# Fitting an antibody to the loops and side chains of MlpB

How can a binder cover a surface where greasy side chains lie among charges and exposed backbone? Burying the greasy parts is favorable, but polar groups stripped of water need new partners. This is the problem that a site on MlpB, from Weeksellaceae, poses for an antibody Fv.

All structures and binding effects here are computed estimates that await experimental confirmation.

Target sequence: MDTVWTLVCCRTGHTTQIGELVPSDEVCMVNDAYIDKKQFEVKFDGKTYYGCCEMCKERIPKDATVRMAIDPYSHKQVDKANAVIAVTGNNGEVSYFENKENYAKYVKKQ

Starting antibody: VH: QVQLVQSGAEVRKPGASVKVSCKASGDSFRYFGYSWVRQAPGQGLEWMGGINLYFGTINYAQAFQGRVTITANESTSTAYMELSSLRSEDTAIYYCARGLLTKWLIEYWGAGTLVTVSS VL: DIQMTQSPSTLSASIGDRVTITCRASEGIYFDLAWYQQKPGKAPKLLIYKAILLFSGAPSRFSGSGSGTDFTLTISSLQPDDFATYYCQQYNGDTATFGGGTKLEIK

Numbering runs sequentially along each chain, and antibody residues are marked VH or VL. Each mutant is compared with the parent sequence, the best design so far.

## The CDR-H2 and CDR-L2 loops

Is changing VH leucine 53 to glycine harmful or helpful? Harmful, by prediction, so leucine stays. VH Leu53 has no steady target contact, yet the mutant cannot be placed reliably on MlpB. Contacts do not explain this, though glycine may loosen the loop.

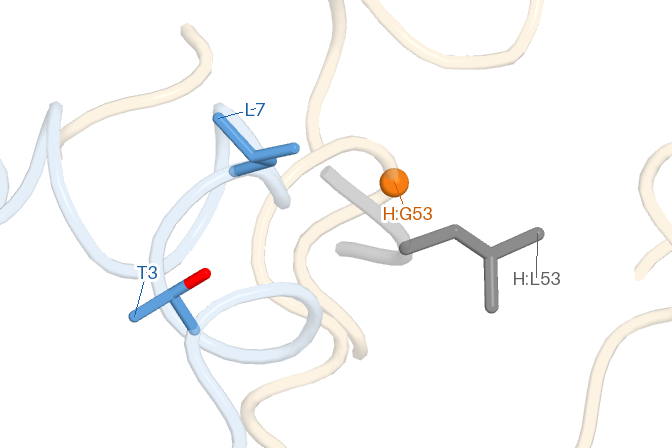
VH leucine 53 to glycine near target Thr3 and Leu7, with the old side chain gray, the new residue orange and the target blue. In every panel, a dashed line is a polar contact in that particular model; the description keeps to bonds found in a majority of the models.

If we changed VH phenylalanine 55 to tryptophan, VH glycine 56 to glutamine and VL serine 56 to tyrosine, should the binder improve? Yes, improvement is expected, and this becomes the parent sequence. VH Trp55 still rests against target Asn91, adds a hydrogen bond to its backbone and reaches Gly92. VL Tyr56 lies against target Lys62, whereas serine only grazed Asp63 and Thr65. VH Gln56 finds no steady partner. The larger rings plausibly help, but neither is tested alone.

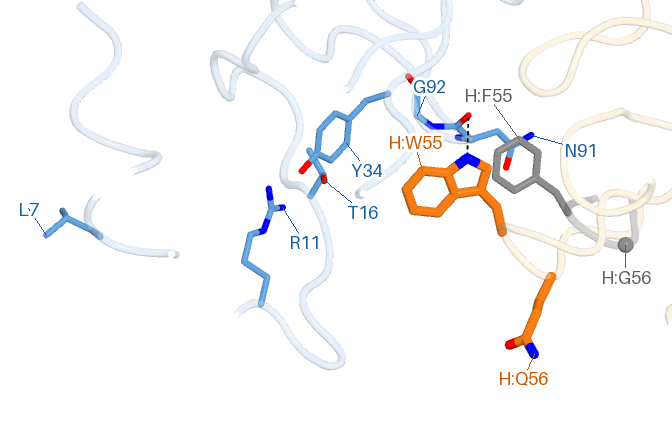
VH phenylalanine 55 to tryptophan and glycine 56 to glutamine, with target Tyr34, Asn91 and Gly92.

Should changing VL leucine 53 to asparagine keep, gain or lose binding? Binding is predicted to stay about the same, and the mutation is not adopted. Asparagine gives up leucine's contact with target Thr65, suggesting that this contact alone is worth little.

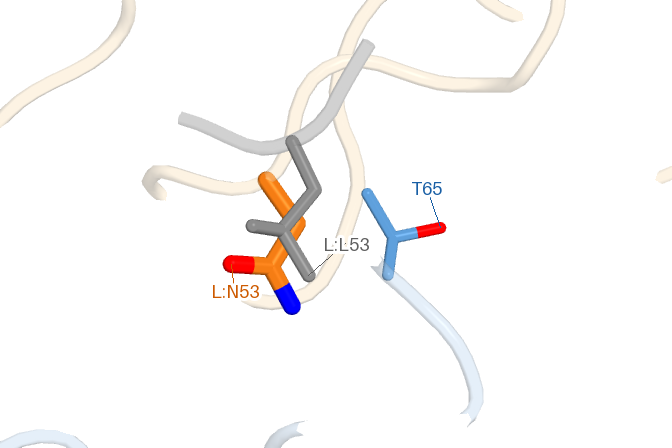
VL leucine 53 to asparagine beside target Thr65.

## Around target Asn31 and Ile35

Would changing VH tyrosine 54 to phenylalanine, VH threonine 102 to leucine and VL phenylalanine 31 to tryptophan hurt the binder's grip? Yes, predicted binding weakens greatly, and the parent sequence stands. In the parent, VH Tyr54 meets target Ile35 and hydrogen-bonds to the Asp36 backbone, VH Thr102 fits against target Ala33, Asn91 and Glu93, and VL Phe31 covers target Ile70. The mutant has no dependable bound model, and blame cannot be divided.

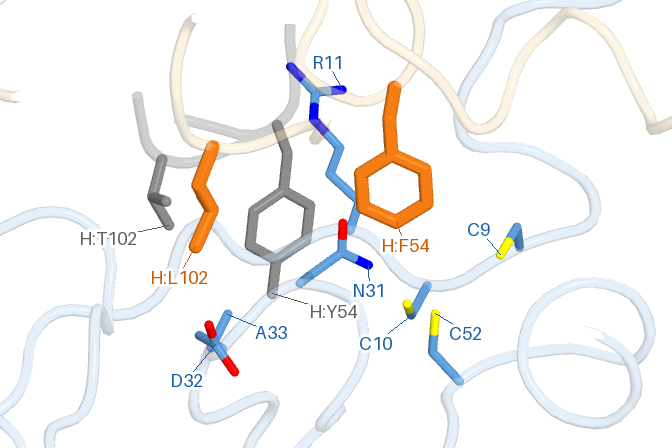
VH threonine 102 to leucine and tyrosine 54 to phenylalanine, with target Cys10, Asn31 and Ala33.

Is it harmful or helpful to change VH aspartate 27 to glutamate, tyrosine 54 to phenylalanine and leucine 101 to aspartate? Very harmful, the prediction suggests, so none is kept. In the parent sequence, VH Asp27 touches target Cys53 and bonds to the Glu54 backbone, while VH Leu101 nestles among target Asn31, Ala33 and Ile35. No convincing complex emerges for the mutant. Burying a charge at VH 101 could be costly, although the other mutations may contribute.

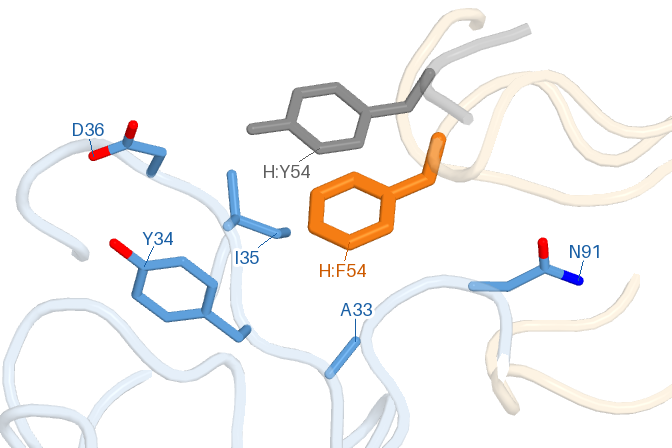
VH tyrosine 54 to phenylalanine, overlaid on the parent's pose near target Tyr34, Ile35 and Asp36.

Should we expect improvement from changing VH tyrosine 31 to phenylalanine, VH tryptophan 55 to tyrosine and VL tyrosine 56 to serine? No, expect a decline, so these are dropped. VH Phe31 preserves the backbone hydrogen bond to target Asn31. VH Tyr55 bonds to the backbones of target Tyr34 and Asn91 but misses Gly92. VL Ser56 lets go of target Lys62, while VL Phe31 and Tyr49 also lose contacts. These losses may outweigh the added hydrogen bond.

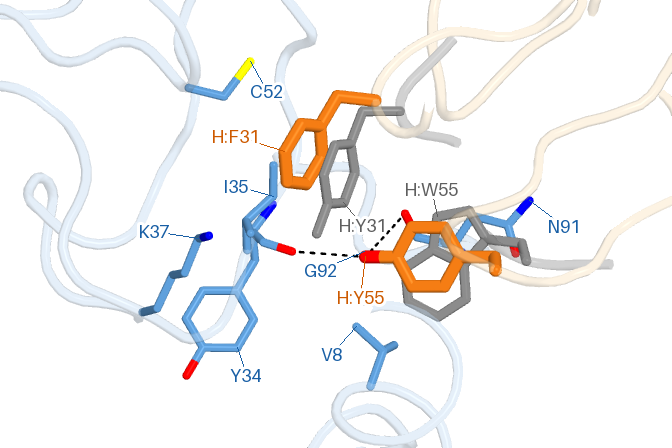
VH tryptophan 55 to tyrosine and tyrosine 31 to phenylalanine, with target Tyr34, Ile35, Cys52 and Asn91.

Is binding kept, gained or lost on changing VH tyrosine 31 to asparagine and glycine 99 to tyrosine? A large loss is predicted, and neither is retained. The mutant's placement is uncertain. Asparagine removes the ring that lay on target Ile35, and tyrosine may be too bulky where VH Gly99 just brushed target Asn31.

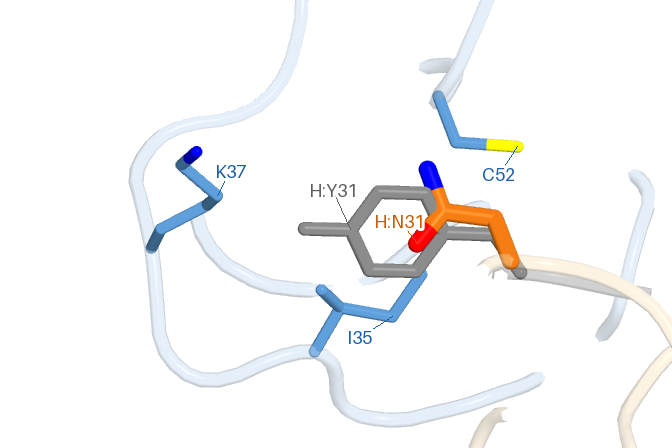
VH tyrosine 31 to asparagine, overlaid on the parent's pose near target Ile35, Lys37 and Cys52.

Would changing VH tyrosine 31 to glycine and VL tyrosine 30 to proline loosen the grip? Yes, weaker binding is expected, so both tyrosines stay. VL Tyr30 only skims the target around Pro72, whereas VH Tyr31 leans on target Ile35. Once more, a mutant without a ring at VH 31 lacks a trustworthy bound structure, though proline could also distort its own loop.

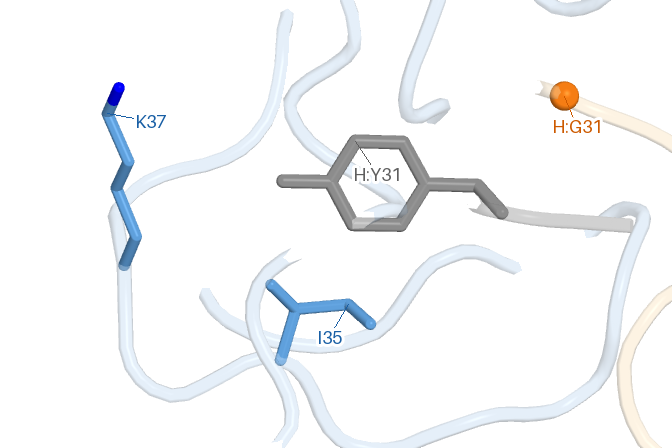
VH tyrosine 31 to glycine beside target Ile35 and Lys37.

## The target's Thr65 region and Asn31 loop

Is changing VL leucine 53 to phenylalanine harmful or helpful? Very helpful, according to the prediction, and it joins the parent sequence. Leucine reached only target Thr65, but the ring also spreads over Met68, Ala69, Ile70 and Gln77. Next door, VL Leu54 gains a backbone hydrogen bond to target Thr65. Since asparagine made little difference here, the gain probably comes from covering surface that neither smaller residue reaches.

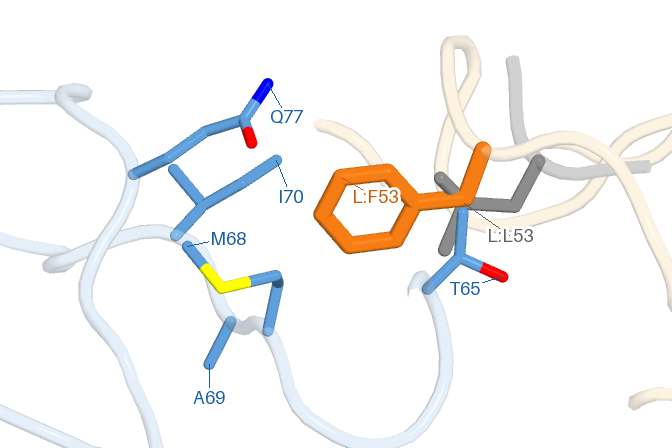
VL leucine 53 to phenylalanine with target Thr65, Met68, Ala69, Ile70 and Gln77.

If we changed VH tyrosine 54 to methionine and leucine 101 to isoleucine, should the binder improve? Yes, a gain is expected, and both carry forward. VH Met54 stays against target Ile35 without tyrosine's hydrogen bond, so that bond appears dispensable. VH Ile101 keeps its backbone bond to target Asn31 and trades contact with Ile35 for Ala33. A better nonpolar fit is possible, but the contacts do not clearly explain the gain.

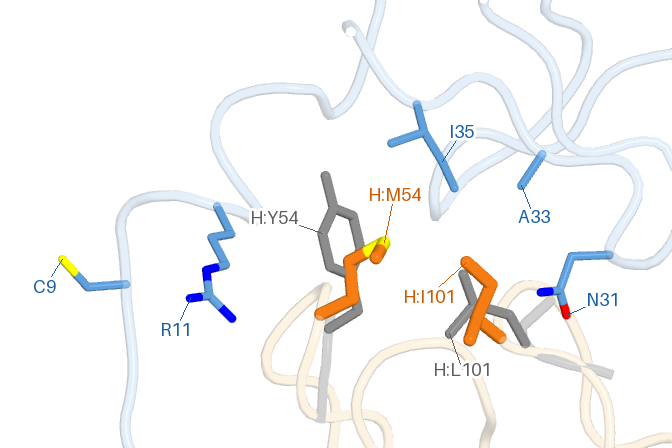
VH leucine 101 to isoleucine and tyrosine 54 to methionine, with target Asn31, Ala33 and Ile35.

## Near target Arg59 and Cys53

Will changing VL phenylalanine 55 to leucine keep, gain or lose binding? A loss is predicted, so phenylalanine remains. Both side chains merely graze target Arg59, and leucine also brushes Asp63. However, VL Leu54 loses its backbone bond to target Thr65, hinting that the ring helps position the loop.

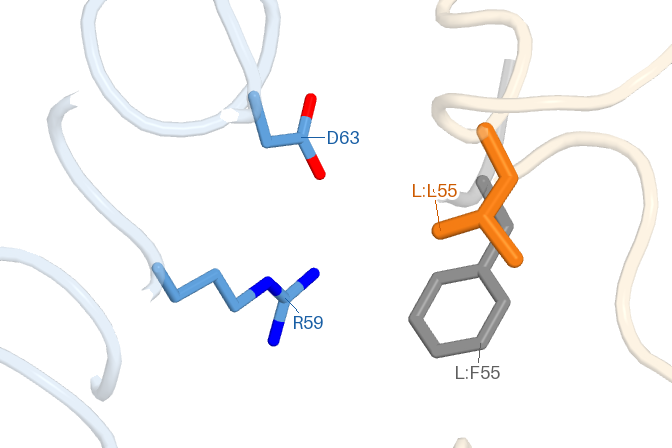
VL phenylalanine 55 to leucine near target Arg59 and Asp63.

Would changing VH phenylalanine 32 to aspartate, leucine 100 to methionine and isoleucine 101 to leucine hurt the grip? Yes, computed binding falls sharply, and the parent sequence is unchanged. In the parent, VH Phe32 contacts target Cys53, VH Leu100 skims target Val30 and Asn31, and VH Ile101 holds target Asn31 and Ala33. The mutant finds no clear placement. Leucine at VH 101 served in earlier designs, so suspicion falls more on the new charge or the methionine.

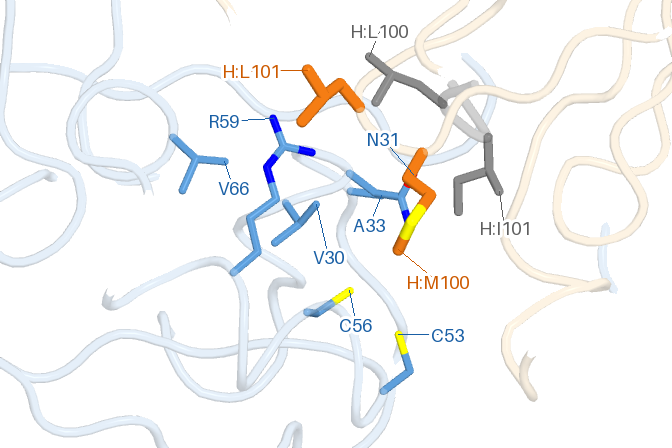
VH isoleucine 101 to leucine and leucine 100 to methionine, overlaid on the parent's pose near target Val30, Asn31 and Ala33.

Does changing VL phenylalanine 55 to tyrosine harm or help? It is predicted to harm, and is set aside. Tyrosine also makes only glancing contact with target Arg59. Elsewhere, VH Phe32 leaves target Cys53 while other VH contacts appear. These shifts offer no clear explanation, though the added hydroxyl may be poorly accommodated.

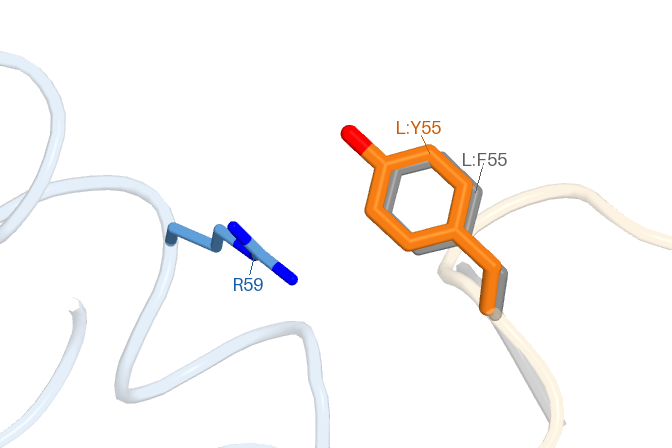
VL phenylalanine 55 to tyrosine near target Arg59.

Should changing VH phenylalanine 32 to threonine improve the binder? No, expect no meaningful change, so the parent sequence stands. The contact with target Cys53 disappears at little apparent cost, suggesting that losing this ring does not by itself explain the decline of the mutant carrying VH Asp32.

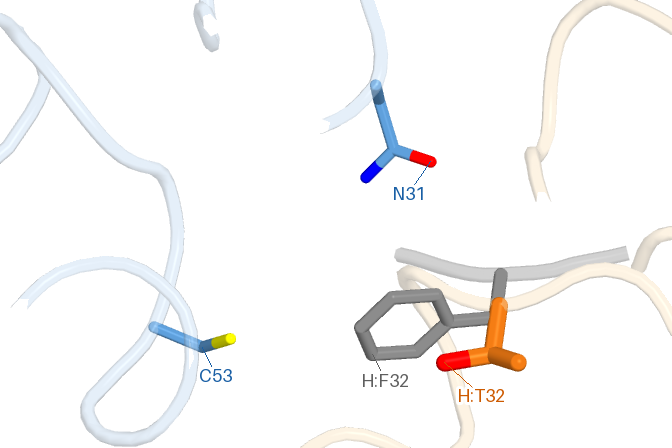
VH phenylalanine 32 to threonine with target Asn31 and Cys53.

## The target's Asn91 loop

Is binding kept, gained or lost on changing VH arginine 30 to leucine, tryptophan 55 to leucine and threonine 102 to proline? A large loss is expected, and none is adopted. The antibody shifts, and VH Leu30 gains a contact with target Leu7. VH Leu55 loses tryptophan's hold on target His14, Asn91 and Gly92, while VH Pro102 loses threonine's on target Ala33 and Glu93. The backbone bond from VH Ile101 to target Asn31 also goes, perhaps because proline reshapes the loop.

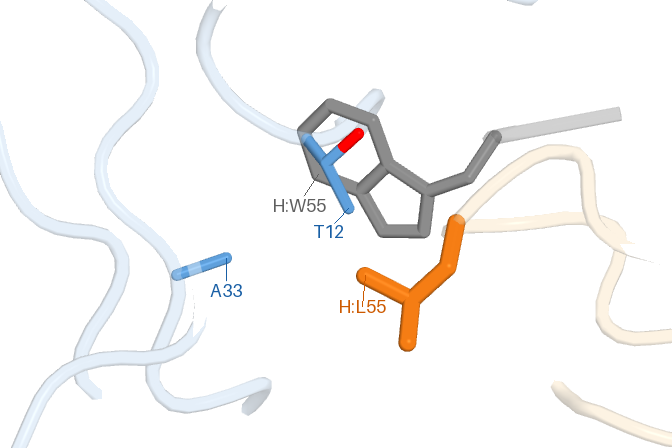
VH tryptophan 55 to leucine near target Thr12 and Ala33, with the parent overlaid on the mutant's pose.

## The whole interface

The best design carries VH Met54, Trp55, Gln56 and Ile101 with VL Phe53 and Tyr56. Its interface is modelled with confidence, and its predicted binding is far better than the starting antibody's.

Final antibody: VH: QVQLVQSGAEVRKPGASVKVSCKASGDSFRYFGYSWVRQAPGQGLEWMGGINLMWQTINYAQAFQGRVTITANESTSTAYMELSSLRSEDTAIYYCARGLITKWLIEYWGAGTLVTVSS VL: DIQMTQSPSTLSASIGDRVTITCRASEGIYFDLAWYQQKPGKAPKLLIYKAIFLFYGAPSRFSGSGSGTDFTLTISSLQPDDFATYYCQQYNGDTATFGGGTKLEIK

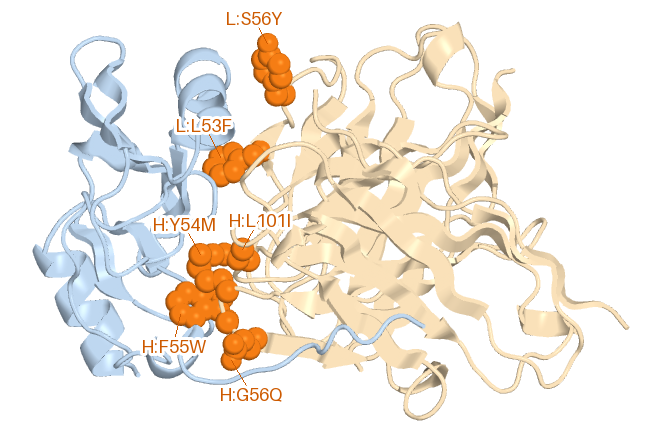
The final complex, with MlpB pale blue, the antibody pale orange and side chains that differ from the start as orange spheres.

What does MlpB want from a binder? The predictions most clearly favor phenylalanine at VL 53, spanning the target patch around Thr65 and Ile70. At VL 55, they prefer phenylalanine to leucine or tyrosine despite its slight contact.

On evidence from combined mutations, they also favor tryptophan at VH 55 against target Asn91 and Gly92, tyrosine at VL 56 against target Lys62, and a ring at VH 31 with methionine at VH 54 against target Ile35. Nonpolar VH Ile101 and small VH Thr102 suit the surface at target Ala33. The model retains backbone hydrogen bonds from VH 31 and 101 to target Asn31, plus salt bridges, untested by mutation, from VH Lys103 to target Glu93 and VH Glu107 to target Arg59.

The predictions discourage glycine at VH 53. Less certainly, they argue against small residues at VH 31, aspartate at VH 32 or 101, bulk at VH 99, and leucine or proline at VH 102.